Designing an antibody Fv against a bacterial DsrE family protein

Target sequence: MNKLVILWTDRDKVSAENMIFMYGLNSKLKGWWDEVTLIIWGASTELTANDETIQKSVKKMIDNGVHIKACKACAENLNAVEKLESIGVEVFYIGQTLTEYLKDKDVTVLTF

Starting Fv: VH: DVQLQESGPSLVKPSQTLSLTCSVTGDSSTFSYWSWIRKFPGNRLEYMGYVFLSDSTYYNPSLKSRISITRDTSKNQYYLDLNSVTTEDTATYYCANKGLKYWGQGTLVTVSA VL: DIVLTQSPATLSVTPGNSVSLSCRASQSILNALHWYQQKSHESPRLLIKAANKLLSGIPSRFSGSGSGTDFTLSINSVETEDFGMYFCQQEFDQPPTFGGGTKLEIK

Folding the sequences together gives this model.
Amino acid sequence: MNKLVILWTDRDKVSAENMIFMYGLNSKLKGWWDEVTLIIWGASTELTANDETIQKSVKKMIDNGVHIKACKACAENLNAVEKLESIGVEVFYIGQTLTEYLKDKDVTVLTF
Amino acid sequence: DVQLQESGPSLVKPSQTLSLTCSVTGDSSTFSYWSWIRKFPGNRLEYMGYVFLSDSTYYNPSLKSRISITRDTSKNQYYLDLNSVTTEDTATYYCANKGLKYWGQGTLVTVSA
Amino acid sequence: DIVLTQSPATLSVTPGNSVSLSCRASQSILNALHWYQQKSHESPRLLIKAANKLLSGIPSRFSGSGSGTDFTLSINSVETEDFGMYFCQQEFDQPPTFGGGTKLEIK
């Protein structure tokens, strides 16, 4: 089972829309990966919580089978937990899960 | 103003599958997680798992090979299946929402020959 | 799994007095610790989330404190409706785990 995890940390909206979301969505739709997960952690949390265009893109990815998860500690610091969950982002203390992904030979992790 | 109610058998034989339903009434539009928790004799609580809004699931590793949590949004219901039960699975089973703020009343399930 | 140790197991108190209930985690859980009350024949009731955030509708005599590994639930001037079981629960690591409980009973 070939899994892609995209760890998305920066706030650059152009990169998000034109690389991260574009590749994450299309690589799932084209079947290049069995599973695609986007992890929102850091400045990307603030961008996602506050930008409606980004929120629509995230919902589109979820609707097309991309798993989108976020760090709860970060989201709490930014008062963003409820917003992220309302758009379909799974929010939890994700450090253990990220560590498992990084150690798993069947998982490829890309960091932005 | 949300109510959760568990339903299902109160007695299950060893090796069978325990199947429970949680029915949700009232305004659950803010619910994102649907969880199952059980309380053993002796007051020990165990978090069993959840299904999330995207149908992603989390299962307690102690139960991972035996547990399935699913939902039917058209019926506003979600389900627990626990396979291959033993007497050690005798417990009161609760359904609950995000953050474990809203709980059902609980249903006692006894596993006995 | 993260073990939560609650103490004392039983606490006897005369109504009107104040009490503190302890929950200790086997490793740091930051502030991801929640407190529940369960009375006989009832489902658990969430009192406090994230160590110190009192839920709407919970009497102000309840408060929570602590972070890291040591957490306290305090009840100022215990009332007769407060008797029952109290559980702590962590959500920092998977699986979420509960403490063994403290029974608050009338002295």
């Amino acid at each position: 089972m070939n899994k892609l995890v995209i760890l998305w940390t920066d706030r650059d909206k152009v990169s998000a829309e034109n690389m991260i979301f574009m590749y994450g969505l299309n690589s799932k739709l084209k079947g290049w990966w069995d599973e695609v997960t986007l992890i929102i952690w850091g400045a990307s949390t603030e961008l996602t919580a506050n930008d409606e265009t980004i929120q629509k893109s995230v919902k589109k990815m979820i609707d097309n089978g991309v798993h989108i998860k976020a760090c709860k500690a970060c989201a709490e610091n930014l008062n963003a937990v409820e917003k992220l969950e309302s758009i379909g982002v799974e929010v939890f203390y994700i450090g253990q899960t990220l560590t498992e992904y990084l150690k798993d030979k069947d998982v490829t992790v890309l960091t932005f | 103003d949300v109510q959760l109610q568990e339903s299902g058998p109160s007695l299950v034989k060893p090796s069978q599958t325990l199947s429970l339903t949680c029915s949700v009434t009232g305004d659950s539009s803010t619910f994102s997680y649907w969880s199952w928790i059980r309380k053993f004799p002796g007051n020990r609580l165990e978090y069993m798992g959840y299904v999330f809004l995207s149908d992603s699931t989390y299962y307690n590793p102690s139960l991972k090979s035996r547990i399935s949590i699913t939902r039917d949004t058209s019926k506003n219901q979600y389900y627990l299946d626990l396979n291959s039960v033993t007497t050690e699975d005798t417990a009161t089973y609760y359904c609950a929402n995000k953050g474990l703020k809203y709980w059902g009343q609980g249903t006692l399930v006894t596993v006995s020959a | 799994d993260i073990v939560l140790t609650q103490s004392p197991a039983t606490l006897s108190v005369t109504p009107g007095n104040s009490v503190s209930l302890s929950c200790r985690a086997s490793q740091s859980i930051l502030n991801a610790l929640h407190w529940y009350q369960q009375k006989s024949h009832e489902s658990p009731r969430l009192l406090i989330k994230a160590a110190n955030k009192l839920l709407s509708g919970i009497p102000s005599r309840f408060s929570g404190s602590g972070s890291g590994t040591d957490f306290t639930l305090s009840i100022n001037s215990v009332e007769t409706e407060d008797f029952g079981m109290y559980f702590c629960q962590q959500e920092f690591d998977q699986p979420p785990t509960f403490g063994g409980g403290t029974k608050l009973e009338i002295k």

Numbering runs sequentially along each chain. Antibody residues are marked heavy or light, and all others belong to the target.

The site centres on a strand, Glu90 to Phe92, with adjoining loops and nearby helices. At the start, the heavy chain meets the acidic Glu85 and Glu90, while the light chain meets Lys72, Phe92, Tyr93 and Gln96. All structures and binding outcomes here are predictions, with no measurements behind them.

Q: Heavy Ser32 grazes Glu85, and heavy Lys98 forms a salt bridge with it. What does heavy Ser32→Val/Lys98→Asn do?

A: Predicted binding is about unchanged, so the starting design remains the incumbent, the best so far. The valine packs against Glu85, perhaps offsetting the lost salt bridge.

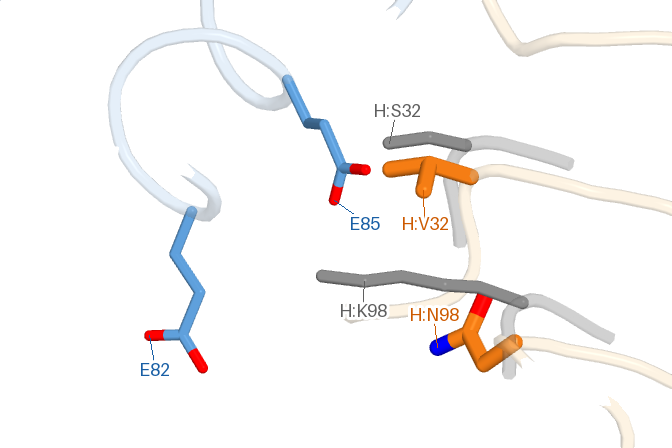
Heavy Ser32→Val/Lys98→Asn near Glu82 and Glu85, with old side chains gray, new ones orange and target residues blue. Here and below, any dashes link polar atoms that lie close in one sampled model; the description keeps to bonds found in a majority of the models.

Q: Light Phe92 rests on Tyr93, while light Gln94 lies against target Phe92 and makes a backbone hydrogen bond to Gln96. What about light Phe92→Met/Gln94→Arg?

A: The pair is predicted to boost binding and becomes the incumbent. Those contacts persist, and the arginine adds a salt bridge to Glu90, though it nears the positive Lys69 and heavy Tyr33 stops packing against Glu90. The bridge may explain the gain, but neither mutation is tested alone.

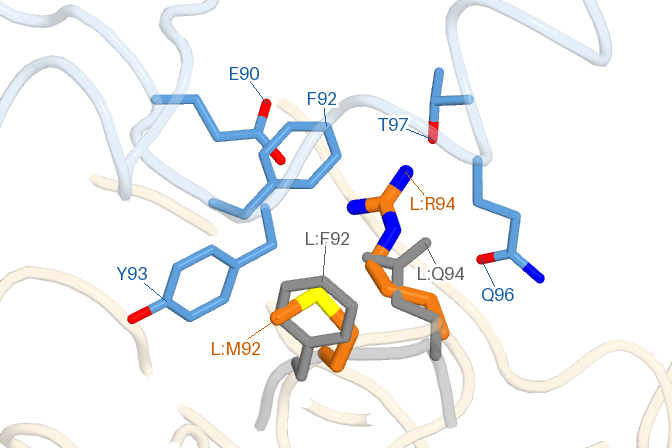
Light Phe92→Met/Gln94→Arg with target Glu90, Phe92, Tyr93 and Gln96.

Q: Heavy Tyr33 hydrogen-bonds to Glu85 and the Val91 backbone, and heavy Ser56 to Glu90. How does heavy Tyr33→Glu/Ser56→Thr fare?

A: It is predicted to diminish binding greatly. The glutamate finds no stable contact, and the threonine only brushes Glu90. Lost hydrogen bonds and an acid facing an acidic patch probably both hurt.

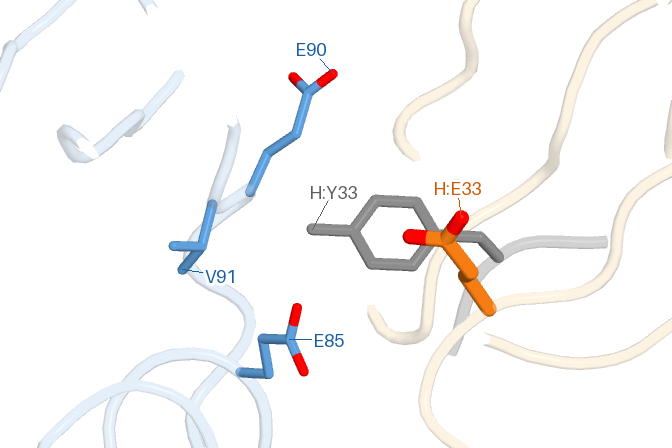
Heavy Tyr33→Glu with Glu85, Glu90 and Val91.

Q: What follows from heavy Ser32→Ile/light Asp93→Glu, where the serine skims Glu85 and the aspartate lies against Gln96?

A: Modelled binding diminishes. The isoleucine packs against Glu85, the glutamate keeps the Gln96 contact, and light Arg94 gains a hydrogen bond to Thr97. These contacts do not explain the decline.

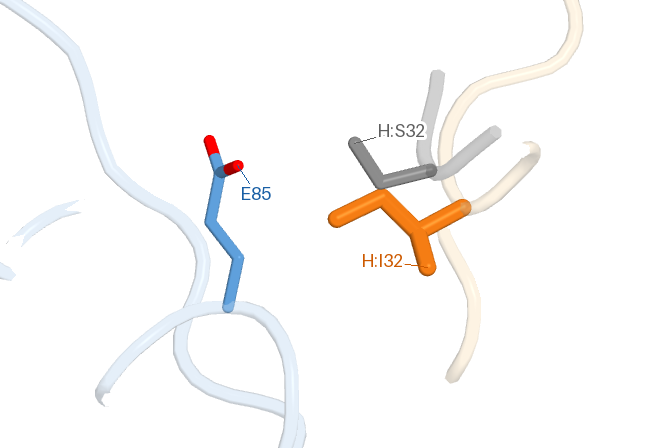
Heavy Ser32→Ile beside Glu85.

Q: Heavy Phe52 lies across Glu85, Gly88, Val89 and Glu90. What does heavy Phe52→Gln change?

A: It is expected to diminish binding. Glutamine touches Gly88 and hydrogen-bonds to the Val89 backbone, but covers less, and heavy Ser56 loses its bond to Glu90. A flat ring seems to suit this surface better.

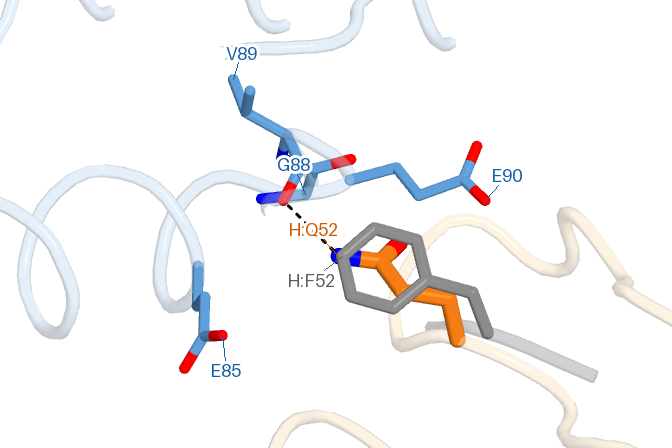
Heavy Phe52→Gln with Glu85, Gly88, Val89 and Glu90.

Q: And heavy Ser56→Arg, at the serine that hydrogen-bonds to Glu90?

A: Predicted binding diminishes. The arginine packs and hydrogen-bonds with His67 instead. Although its charge complements Glu90, it is probably too long to pair with it from here.

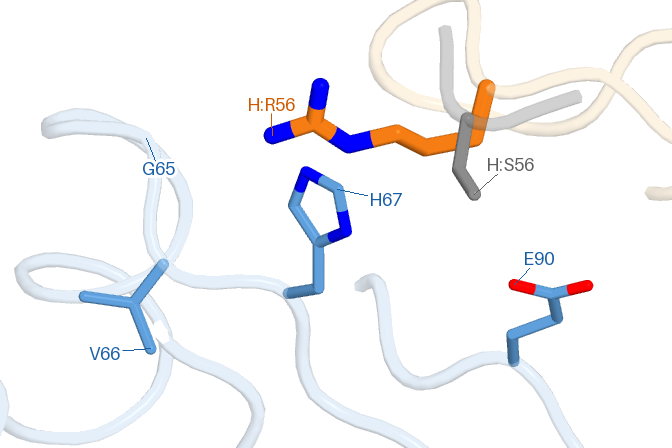
Heavy Ser56→Arg with His67 and Glu90.

Q: Heavy Ser54 lightly touches Ile62 and Gly88, while light Glu91 salt-bridges Lys72 and rests against Tyr93. What comes of heavy Ser54→Ala/light Glu91→Met?

A: Computed binding diminishes sharply, and the antibody cannot be placed reliably. Removing the charge partner of Lys72 is the likelier cause, though the mutations are not separated.

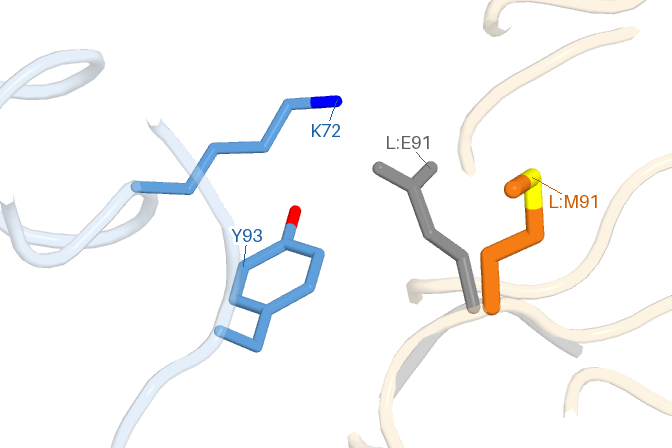
Light Glu91→Met with Lys72 and Tyr93.

Q: Heavy Tyr50 and heavy Ser56 hydrogen-bond to Glu90, heavy Phe52 covers the Gly88 loop, and heavy Leu53 grazes Glu85. What about heavy Tyr50→His/Phe52→Leu/Leu53→Phe/Ser56→Lys?

A: This variant is predicted to diminish binding greatly and yields no trustworthy complex. Losing both hydroxyl partners of Glu90 along with the ring over the loop plausibly undoes the fit of CDR-H2.

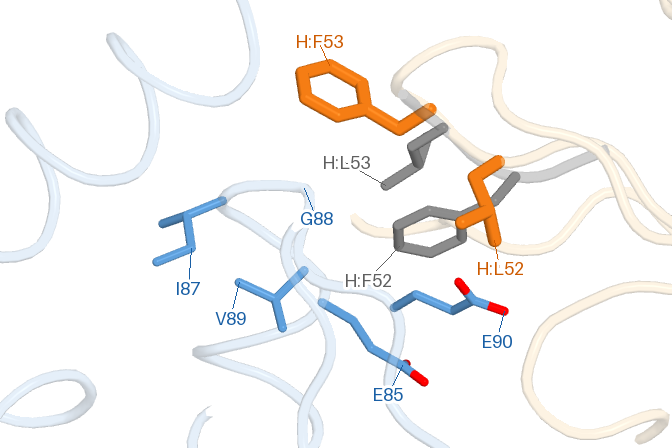
Heavy Phe52→Leu/Leu53→Phe near Glu85, Gly88, Val89 and Glu90.

Q: Heavy Ser32 barely reaches Glu85. What does heavy Ser32→Arg do?

A: It boosts predicted binding and is carried forward. Arginine forms a salt bridge with Glu82 and packs against Glu85 and Ser86. Valine and isoleucine also packed here, in variants that made no gain, so reaching the helix with a positive charge probably matters more than bulk.

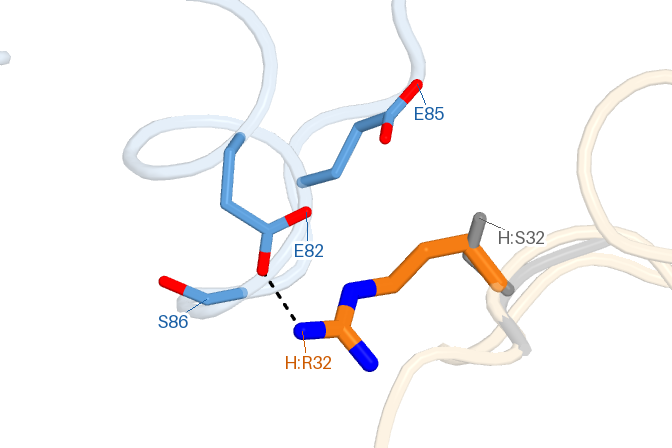
Heavy Ser32→Arg with Glu82, Glu85 and Ser86.

Q: Heavy Gly99 has no consistent target contact. How does heavy Gly99→Tyr compare?

A: Modelled binding holds about level, and the incumbent stays. The tyrosine packs against Glu85 and hydrogen-bonds to it, perhaps adding little because that acid already has partners.

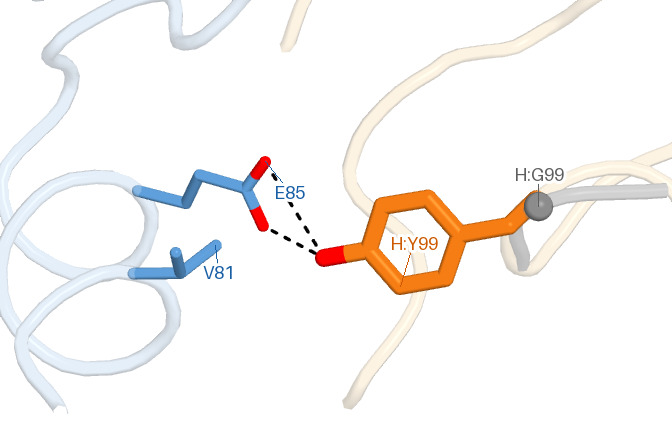
Heavy Gly99→Tyr with Val81 and Glu85.

Q: Heavy Tyr33 bonds to Glu85 and Val91, light Ala32 touches Tyr93, light Asp93 touches Gln96, and light Arg94 engages Glu90, Phe92 and Gln96. What of heavy Tyr33→Val with light Ala32→Phe/Asp93→Pro/Arg94→Tyr?

A: Predicted binding diminishes steeply, with no dependable placement. The mutations remove partners of both central glutamates, and proline may distort CDR-L3, but no single one can be blamed.

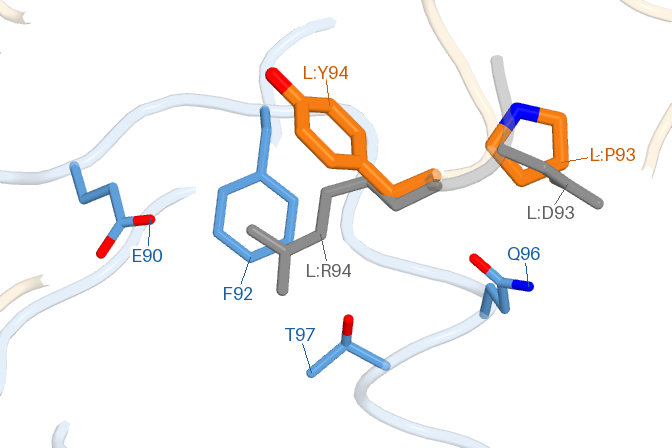
Light Asp93→Pro/Arg94→Tyr, overlaid on the earlier design's pose, with target Glu90, Phe92 and Gln96.

Q: Heavy Arg32 pairs with Glu82, light Met92 meets Tyr93, light Asp93 meets Gln96, and light Pro95 has no regular contact. What does heavy Arg32→Ser with light Met92→Phe/Asp93→Gln/Pro95→Leu do?

A: It is expected to diminish binding greatly. The Glu82 bridge disappears, the phenylalanine only skims Tyr93, and the glutamine and leucine hold no contact. Hydrogen bonds from heavy Tyr33 to Glu85 and light Arg94 to Gln96 also go, suggesting a wider loosening.

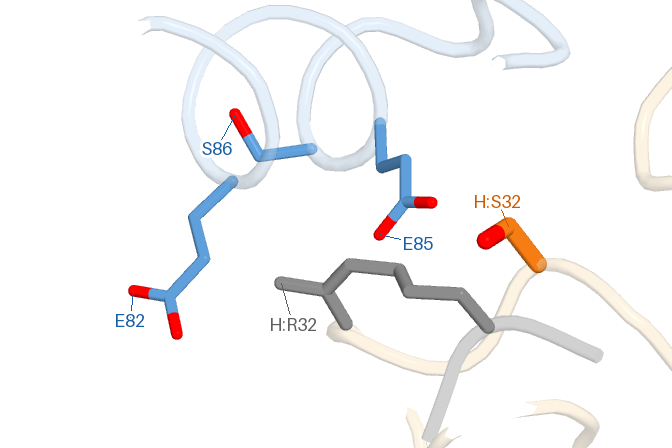
Heavy Arg32→Ser with Glu82, Glu85 and Ser86.

Q: Heavy Ser54 brushes Ile62 and Gly88, light Asp93 touches Gln96, and heavy Gly99 and light Ile29 lack stable contacts. What about heavy Ser54→Thr/Gly99→Tyr with light Ile29→Val/Asp93→Asn?

A: Together they are predicted to boost binding, and all four are kept. Threonine packs against Ile62 and Gly88, tyrosine bonds to Glu85, asparagine stays on Gln96, and valine remains outside the interface. Heavy Phe52 loses its Glu85 contact. Since the tyrosine alone was neutral, threonine's extra methyl may contribute, though no variant isolates it.

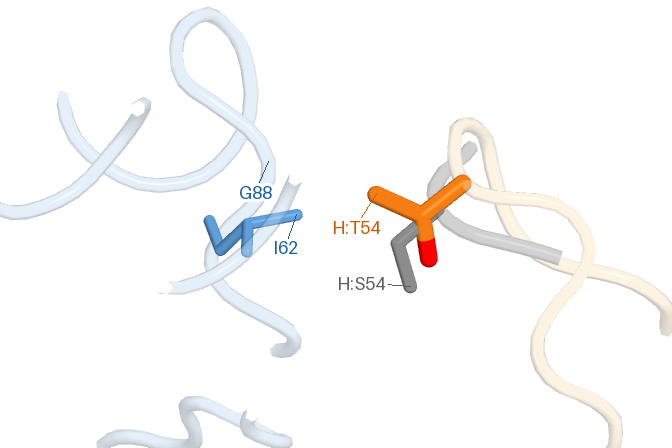
Heavy Ser54→Thr with Ile62 and Gly88.

Q: Heavy Arg32 and light Arg94 salt-bridge Glu82 and Glu90 respectively, heavy Tyr99 bonds to Glu85, and light Met92 touches Tyr93. How does heavy Arg32→Asn/Tyr99→Arg with light Met92→Leu/Arg94→Tyr fare?

A: Computed binding diminishes greatly. Asparagine hydrogen-bonds to Glu85, leucine stays on Tyr93, and the new tyrosine keeps only the backbone bond to Gln96. The new arginine engages Glu85 and the Val91 backbone but sits against the positive Lys72. That repulsion and the lost bridges probably outweigh the gains.

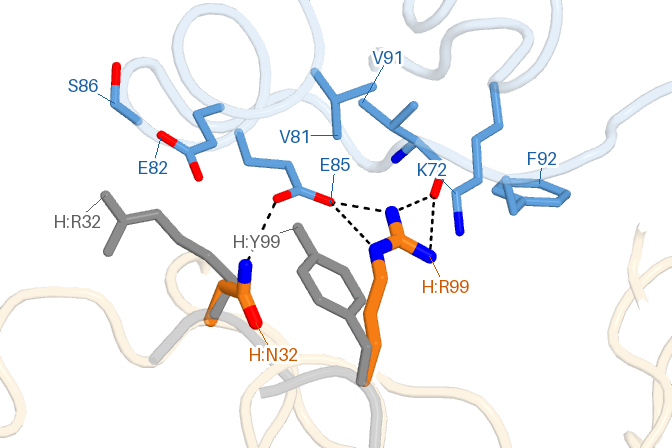
Heavy Arg32→Asn/Tyr99→Arg with Lys72, Glu82, Glu85 and Val91.

Q: Heavy Arg32 pairs with Glu82, heavy Leu53 skims Glu85 and Ser86, heavy Tyr99 bonds to Glu85, and light Glu91 pairs with Lys72. What follows heavy Arg32→Asp/Leu53→Pro/Tyr99→Trp with light Glu91→Pro?

A: Binding is predicted to diminish severely, and no convincing complex emerges. Both charge pairings become impossible, and the prolines may bend their loops out of shape.

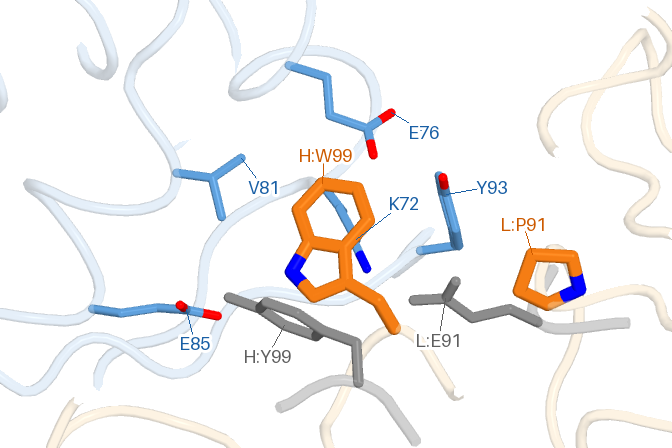
Heavy Tyr99→Trp/light Glu91→Pro with Lys72, Glu85 and Tyr93.

Q: Heavy Tyr33 bonds to Glu85 and Val91, heavy Tyr50 and light Arg94 hold Glu90, and light Glu91 holds Lys72. What about heavy Tyr33→His/Tyr50→Asn with light Glu91→Asp/Arg94→Asn?

A: Modelled binding diminishes sharply, leaving the antibody's position uncertain. Every replacement is polar but shorter, so they may fall short of their partners.

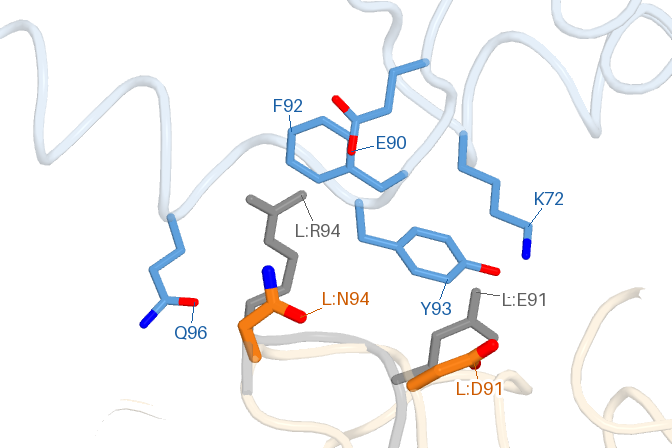
Light Glu91→Asp/Arg94→Asn with target Lys72, Glu90, Phe92 and Tyr93.

Q: Heavy Leu53 just grazes Glu85 and Ser86. What does heavy Leu53→Phe do?

A: Predicted binding is essentially unchanged, and the incumbent stands. The ring packs against Gly88, but Glu90 loses its packing with heavy Tyr50 and its bridge to light Arg94, possibly an even trade.

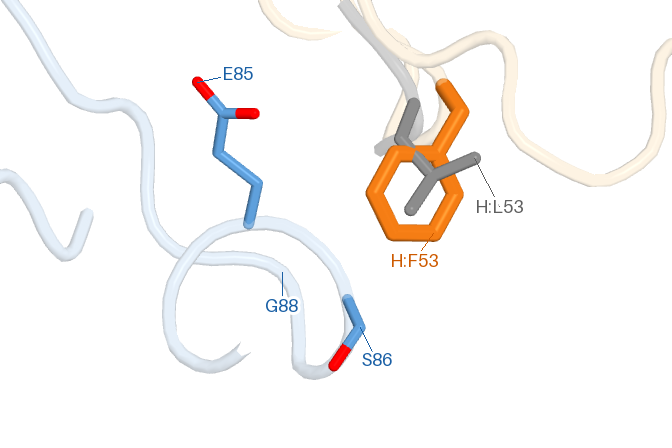
Heavy Leu53→Phe with Glu85, Ser86 and Gly88.

Q: Heavy Phe52 now covers Gly88, Val89 and Glu90. How does heavy Phe52→Trp compare?

A: It is predicted to diminish binding greatly. Tryptophan keeps those contacts, reaches Glu85 and hydrogen-bonds to the Gly88 backbone. However, heavy Thr54 loses its packing with Gly88 and heavy Ser56 its bond to Glu90, so the larger ring may displace its neighbours.

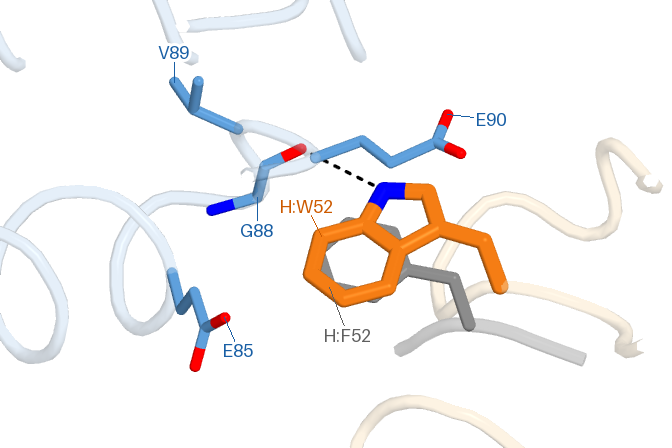
Heavy Phe52→Trp with Glu85, Gly88, Val89 and Glu90.

The best design carries heavy Ser32→Arg/Ser54→Thr/Gly99→Tyr and light Ile29→Val/Phe92→Met/Asp93→Asn/Gln94→Arg. Together these are predicted to boost binding greatly over the start, with a confidently modelled interface.

Final Fv: VH: DVQLQESGPSLVKPSQTLSLTCSVTGDSSTFRYWSWIRKFPGNRLEYMGYVFLTDSTYYNPSLKSRISITRDTSKNQYYLDLNSVTTEDTATYYCANKYLKYWGQGTLVTVSA VL: DIVLTQSPATLSVTPGNSVSLSCRASQSVLNALHWYQQKSHESPRLLIKAANKLLSGIPSRFSGSGSGTDFTLSINSVETEDFGMYFCQQEMNRPPTFGGGTKLEIK

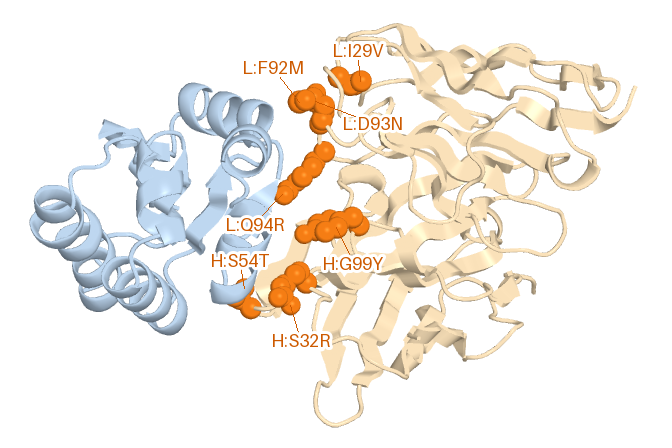
The final complex, with the target pale blue, the antibody pale orange and mutated side chains as orange spheres.

For this target, the predictions favor positive charges and hydroxyls placed to reach its glutamates: heavy Arg32 at Glu82, heavy Tyr33 at Glu85, and heavy Tyr50, heavy Ser56 and light Arg94 around Glu90. They also favor an acid, light Glu91, opposite Lys72, and a phenylalanine-sized ring at heavy position 52. Heavy Thr54, heavy Tyr99 and light Met92 supply further packing. Single mutations support the choices at heavy positions 32, 52 and 56, while the other preferences are inferred from combined changes.

The predictions disfavor acids facing the acidic patch, shortened polar anchors, a long side chain at heavy position 56, and probably a positive charge beside Lys72. Added contacts do not by themselves promise a gain, especially when they cost neighbouring residues their own.